# Tuning a nanobody against a stress-response A/B barrel protein

The target is a stress-response A/B barrel domain-containing protein from Rhodobacterales.

Target sequence: MLRHIVLISFKAEATAAQRDAWRVAVTDMCETSSEVLSFTLGDNIGRGPNHQDSALVADFRDVAAFRRYIASAAHLEYVENHARHVVETIAAIQHEH

Starting nanobody, numbered sequentially along the chain: QVQLQESGGGLVQAGGSLRLSCTTSGFTGPIGWLSWFRQAPGEEREFVGRILVPTGYTRYADSVKGRFTISRDNAKNTFYLQMNSLKTEDTAVYYCAAREIRGRPDYWGQGTQVTVSS

Predicted complex (target, then binder):
């Protein structure tokens, strides 16, 4: 099983409504994807200087499943309609789980 | 208390149309998405379509694309499922379900029966 972890920070100009739309879009994409076995999405509640704004943890069967997910129409639409306009930075790691 | 109530189900001939309503009340925060599911006897509940409320973006199962449309009447807190070109395989109990943007759990209605006769 592959665990994919993404930390994101929002663009300074992203409004509260745009951030909410982003949260809804990510959860919809993950819930309806056949490749995503499970996921969590959460906002940062910490106060440290290295803390990012939001975290997605998603599990996939393997790297091939993750690659199909990344290339999927749903993921591409998510990027074009939501992430491109709202997300400033992304940091990611994957590990076996 | 959050409540979802479906209405508009009934008997319709194949090729016909029917509009279901889902009336929402009692949400303490904004709705994130509203979805339609259906379940035929002896089968698992099947996704039909979903509207992402903040943007109005809609998605549908392949089996209903081009025939079914989800919409909202903001003034009445009501969501609709317009079903056109109905087929006998569309016969099922239809449910609406919703989730708040920041909340859990998912809320479900009681369902409304749609029967499509040949």
């Amino acid at each position: 099983m592959l665990r994919h972890i993404v930390l994101i920070s929002f663009k300074a100009e992203a409004t509260a409504a745009q951030r909410d739309a982003w949260r809804v879009a990510v959860t919809d994409m993950c819930e309806t994807s056949s490749e995503v076995l499970s996921f969590t999405l959460g906002d940062n509640i910490g106060r440290g200087p290295n803390h990012q704004d939001s975290a997605l943890v998603a599990d996939f069967r393997d790297v091939a499943a993750f690659r199909r997910y990344i290339a999927s129409a749903a993921h591409l639409e998510y990027v074009e309609n939501h992430a491109r306009h709202v997300v400033e930075t992304i940091a990611a790691i994957q590990h076996e789980h | 208390q959050v409540q979802l109530q479906e209405s508009g189900g009934g008997l319709v001939q194949a090729g016909g149309s029917l509009r279901l309503s889902c009336t929402t009340s009692g949400f303490t925060g904004p709705i994130g998405w509203l979805s339609w599911f259906r379940q035929a006897p002896g089968e698992e509940r099947e996704f039909v379509g979903r509207i992402l409320v903040p943007t109005g973006y809609t998605r549908y199962a392949d089996s209903v694309k081009g025939r079914f449309t989800i919409s909202r009447d903001n003034a009445k807190n009501t969501f609709y499922l317009q079903m056109n070109s109905l087929k006998t395989e569309d016969t099922a109990v239809y449910y609406c379900a919703a989730r708040e943007i920041r909340g859990r759990p998912d809320y479900w209605g009681q369902g409304t029966q749609v029967t499509v006769s040949s």

Every structure and every effect on binding here is computed rather than measured.

## Step 1: P54Y

Problem: Is the P54Y variant predicted to bind more strongly than the starting design?

Solution: No, it is predicted to be far weaker. The binder's P54, in CDR2, rests against target A21 and V24. With tyrosine there, the nanobody cannot be placed reliably, suggesting that this helical patch lacks room for a large ring.

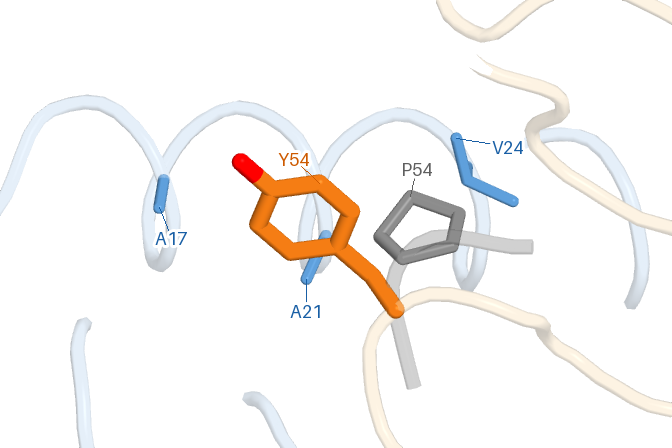
P54Y near target A17, A21 and V24, with the old side chain gray, the new one orange and target residues blue. Dashes in these pictures mark polar contacts in a single prediction; only those that persist from model to model count as bonds in the text.

## Step 2: I101V+P105S

Problem: With I101V+P105S, does the binder become less sticky toward the target?

Solution: No, it is predicted to become stickier, and both mutations carry forward. In CDR3, I101 touches target D20 and V24. The smaller valine keeps both and adds R23, while position 105 makes no lasting contact before or after.

Elsewhere, the binder's W33 settles against target T27, D28 and E31, and its R50 loses a salt bridge to E31. Valine may let the surfaces sit closer, but the mutations arrive together, so neither can take the credit alone.

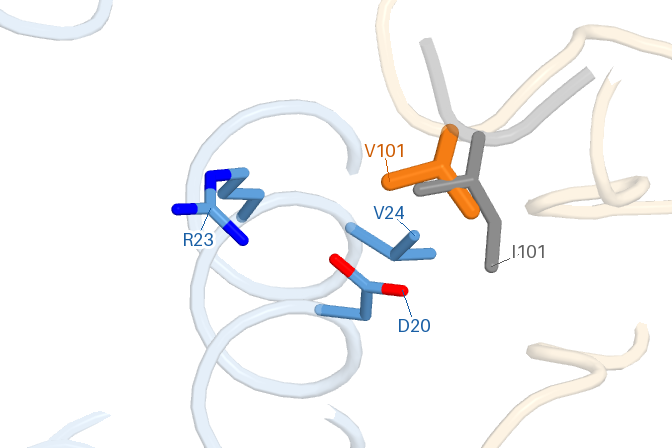
I101V beside target D20, R23 and V24.

## Step 3: R99A

Problem: Would R99A hurt how this binder sticks to the target?

Solution: Yes, it is predicted to hurt badly. R99, in CDR3, forms a salt bridge with target E31. Alanine has neither the charge nor the reach to replace it, and no convincing complex emerges.

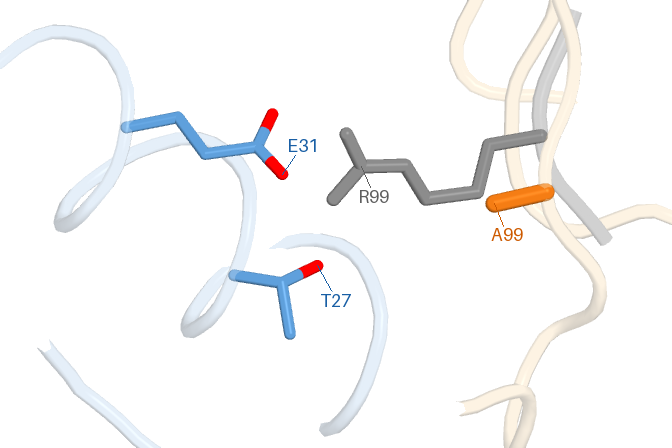
R99A near target T27 and E31.

## Step 4: R99S

Problem: Is R99S predicted to improve on the best design so far?

Solution: No, it is a large step backward. Serine can form hydrogen bonds, but it is short and neutral, and the binder's placement becomes uncertain. Polarity alone seems a poor substitute for a positive charge facing target E31.

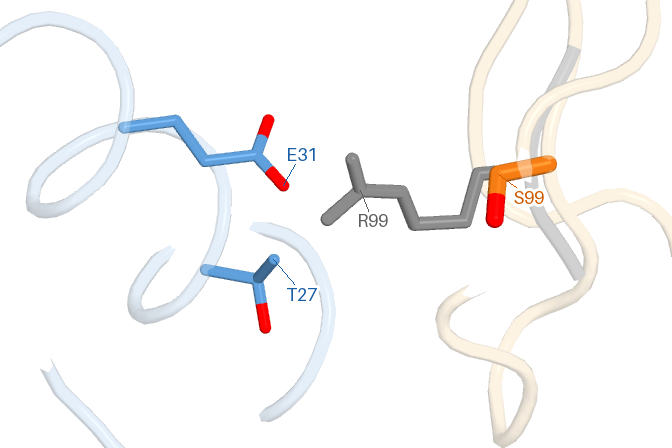
R99S near target T27 and E31.

## Step 5: R99Y

Problem: Is the R99Y variant a stronger binder than the best design so far?

Solution: No, its predicted binding is much weaker. Tyrosine leans on target T27 but gives up the salt bridge to E31. The binder's R50 picks up E31, and its R104 hydrogen-bonds to the backbone of target L41.

Meanwhile, the binder's V101 loses target D20, and its R102 loses both its contact with R23 and its salt bridge to D43. Replacing R99 appears to unsettle the neighboring CDR3 contacts.

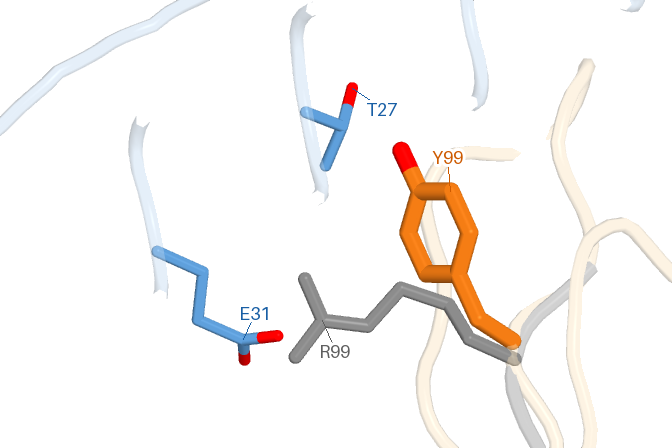
R99Y near target T27 and E31.

## Step 6: L52Y

Problem: Does L52Y make the binder less sticky?

Solution: Yes, far less sticky in the prediction. L52, in CDR2, lies against target V24 and D28. Tyrosine yields no dependable bound arrangement, perhaps because its rigid ring cannot fit where leucine does.

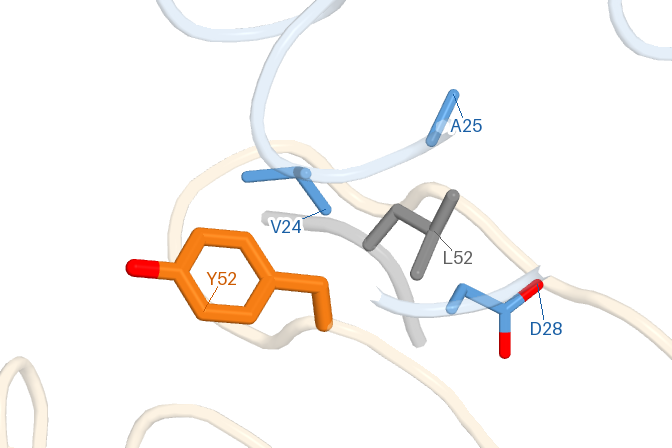
L52Y beside target V24, A25 and D28.

## Step 7: L52W

Problem: Would L52W hurt the binder's hold on the target?

Solution: Yes, the predicted damage is severe. Tryptophan is hydrophobic like leucine but much bulkier, and again the complex is poorly defined. Size and shape probably matter for sitting against target V24 and D28.

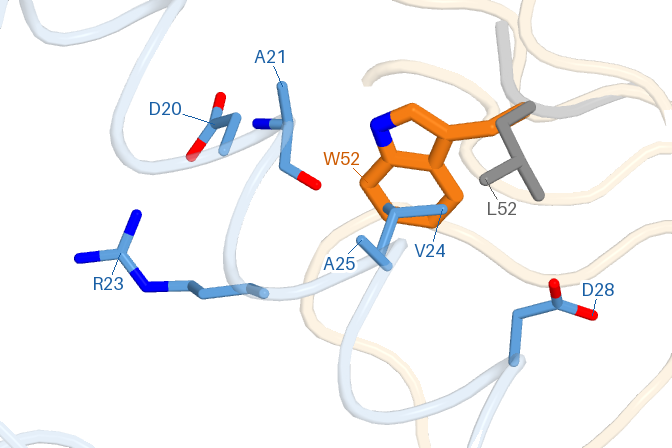
L52W laid onto the earlier design's pose, near target V24, A25 and D28.

## Step 8: R50P

Problem: Is R50P expected to be an improvement?

Solution: No, it is a major setback, with no clear docking position. Proline removes the salt bridge between the binder's R50 and target D28. It also restricts the backbone, which may distort the start of CDR2.

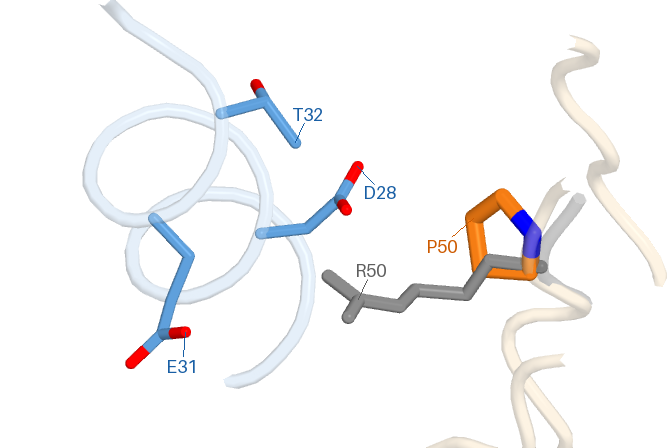
R50P laid onto the earlier design's pose, near target D28, E31 and T32.

## Step 9: R50L

Problem: Does R50L give a stronger binder than the best design so far?

Solution: No, it is computed to be far weaker, and its placement is unreliable. Leucine is easier on the backbone than proline but cannot pair with target D28 either. That points to the loss of arginine as the shared problem.

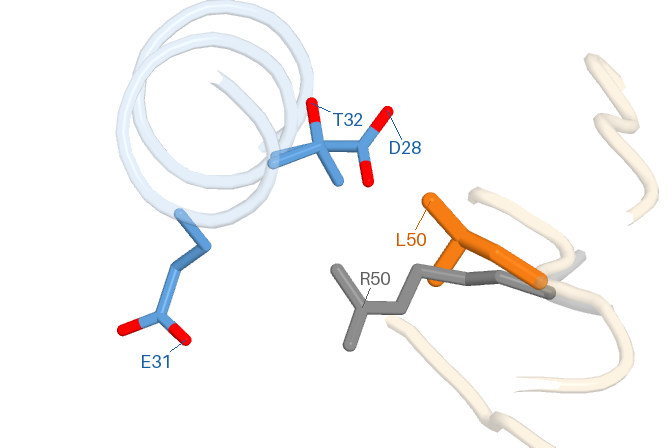
R50L laid onto the earlier design's pose, near target D28, E31 and T32.

## Step 10: W33Y+R50S

Problem: With W33Y+R50S, does the binder lose stickiness?

Solution: Yes, it is predicted to lose a great deal. The pair shrinks the CDR1 ring that covers target T27, D28 and E31, and removes R50's bridge to D28. No trustworthy complex results. The earlier R50 mutations make serine a suspect, but the two effects cannot be separated.

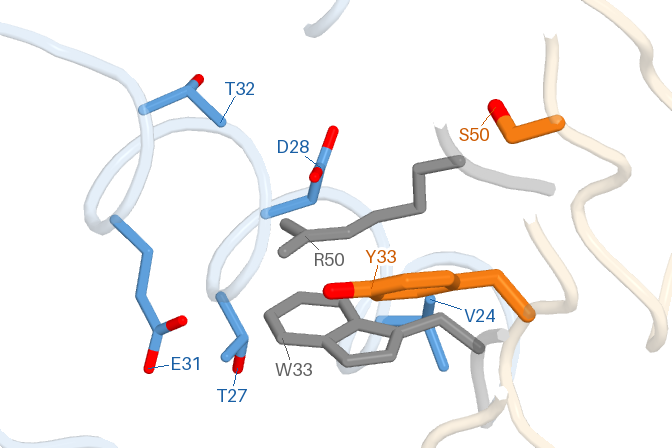
W33Y+R50S near target V24, T27, D28, E31 and T32.

## Step 11: Y57K

Problem: Would Y57K hurt binding?

Solution: No, it is predicted to help, and it joins the best design so far. Y57, in CDR2, hydrogen-bonds to target E77, whereas lysine only grazes D28 and E77. The binder's T55 gains contact with target A21, but its W33 loses D28 and E31, and its R50 loses the bridge to D28.

These contacts do not readily explain the gain. One possibility is that an extra positive charge suits the acidic surroundings even without a tight pairing.

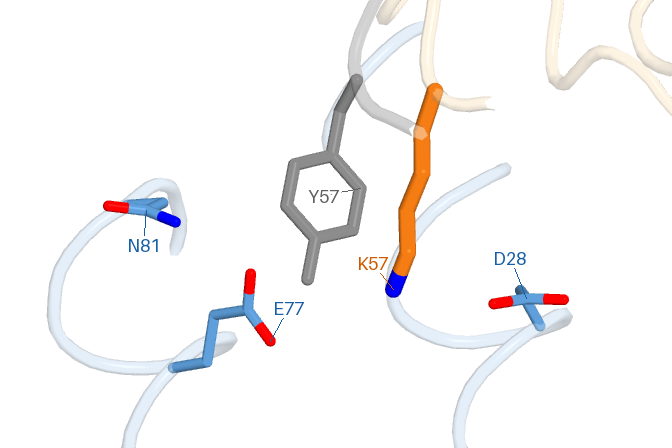
Y57K near target D28, E77 and N81.

## Step 12: L52R

Problem: Is L52R predicted to improve on the best design so far?

Solution: No, it falls far behind, with no settled binding mode. Although target D28 is nearby, leucine also covers the nonpolar V24, where a long, charged side chain probably fits poorly. Like tyrosine and tryptophan, arginine may simply be too big.

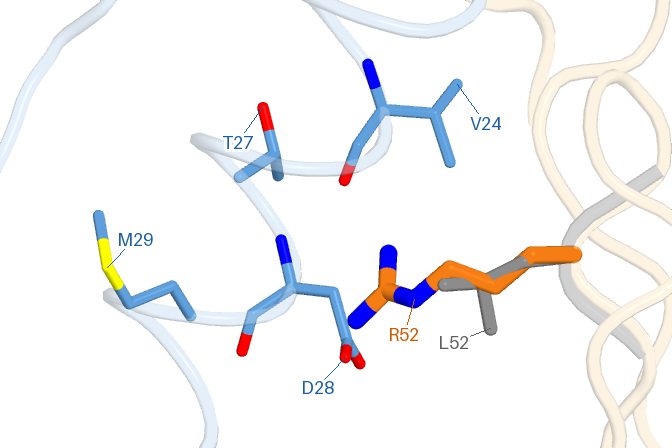
L52R laid onto the earlier design's pose, near target V24, T27, D28 and M29.

## Step 13: P54L

Problem: Is the P54L variant a stronger binder?

Solution: No, it is predicted to be much weaker. The binder's P54 now nestles against target D20, A21 and V24, and leucine leaves the docking in doubt. Together with P54Y, this suggests a need for proline's compactness, its hold on the loop's shape, or both.

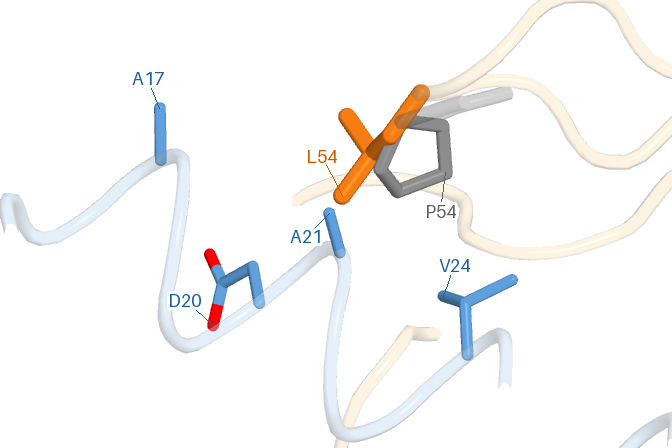
P54L near target A17, D20, A21 and V24.

## Step 14: R99S

Problem: With K57 now in the binder, does R99S make it less sticky?

Solution: Yes, it is predicted to be less sticky, though the drop is smaller than in step 4. Serine loses the bridge to target E31 and finds no stable partner. The binder's R50 takes up E31 and its R59 touches T32, but its W33 loses V24 and T27, and its L52 loses V24. As with R99Y, R50 seems unable to stand in fully for R99.

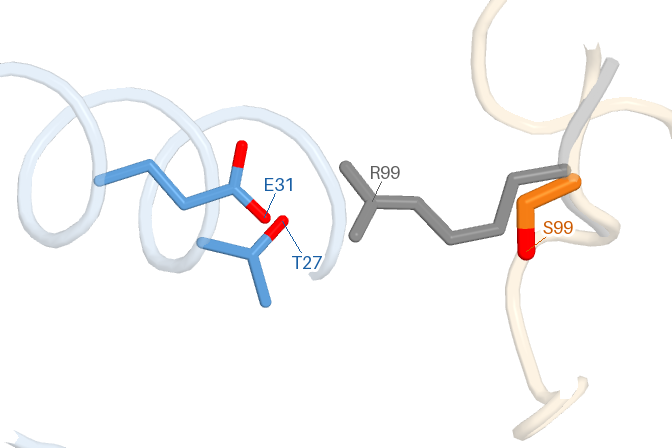
R99S beside target T27 and E31.

## Step 15: W33I

Problem: Would W33I hurt how the binder sticks?

Solution: No, it is expected to help, and the mutation is kept. Isoleucine preserves tryptophan's contacts with target V24 and T27. The binder's R50 now bridges both D28 and E31, and its R59 touches T32, although its T55 leaves A21. A smaller hydrophobic side chain plausibly gives R50 room to reach the acidic pair.

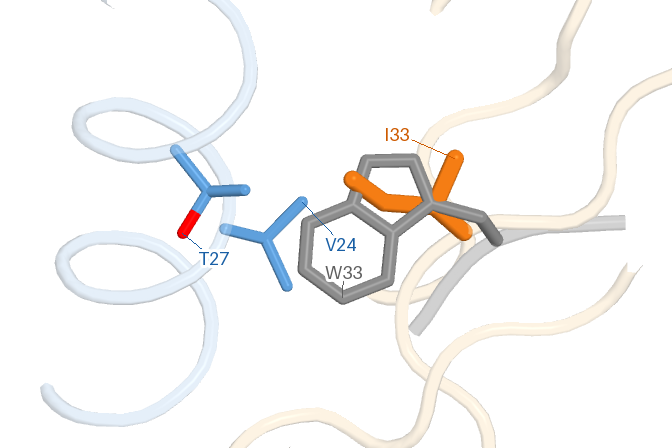
W33I beside target V24 and T27.

## Step 16: V101L

Problem: Is V101L predicted to be an improvement?

Solution: No, it is a big step backward. Valine touches target D20, R23 and V24, while leucine keeps only D20. The binder's R102 loses target R23 and its P54 loses A21, though its T55 regains A21. Leucine is longer and branches farther from the backbone, so it may nudge the binder out of position.

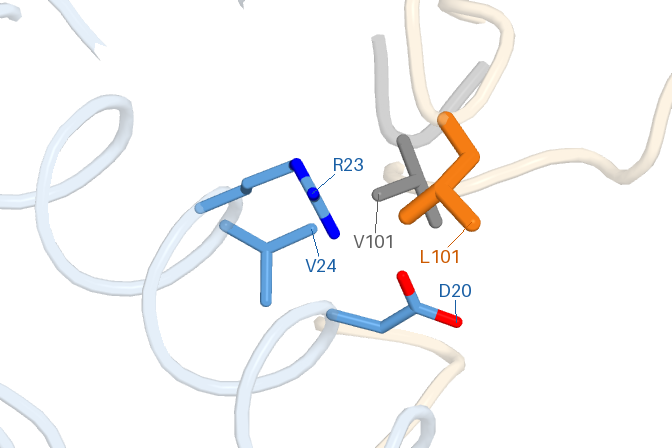
V101L beside target D20, R23 and V24.

## What this target wants

The best design overall carries W33I+Y57K+I101V+P105S and is predicted to bind far better than the starting nanobody, with a confidently modelled interface.

Final sequence: QVQLQESGGGLVQAGGSLRLSCTTSGFTGPIGILSWFRQAPGEEREFVGRILVPTGKTRYADSVKGRFTISRDNAKNTFYLQMNSLKTEDTAVYYCAAREVRGRSDYWGQGTQVTVSS

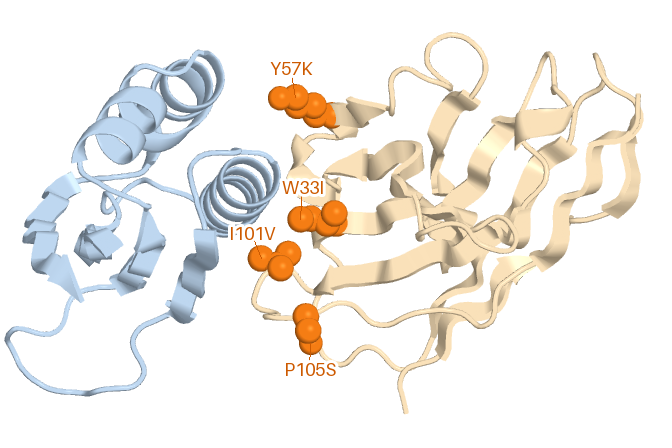
The final complex, with the target pale blue, the binder pale orange and the mutated side chains as orange spheres.

The predictions favor compact nonpolar side chains against the target helix around V24: isoleucine at binder position 33, leucine at 52, proline at 54 and valine at 101.

Around that core, they favor long, positively charged side chains facing the target's acids. In the final model, the binder's R50 pairs with D28 and E31, R99 with E31, and K57 with E77. Its R59 and R102 pair with D28 and D43 respectively, though neither is tested by mutation.

The changes to avoid, according to the predictions, are adding bulk at binder positions 52, 54 or 101 and giving up the arginine at 50 or 99.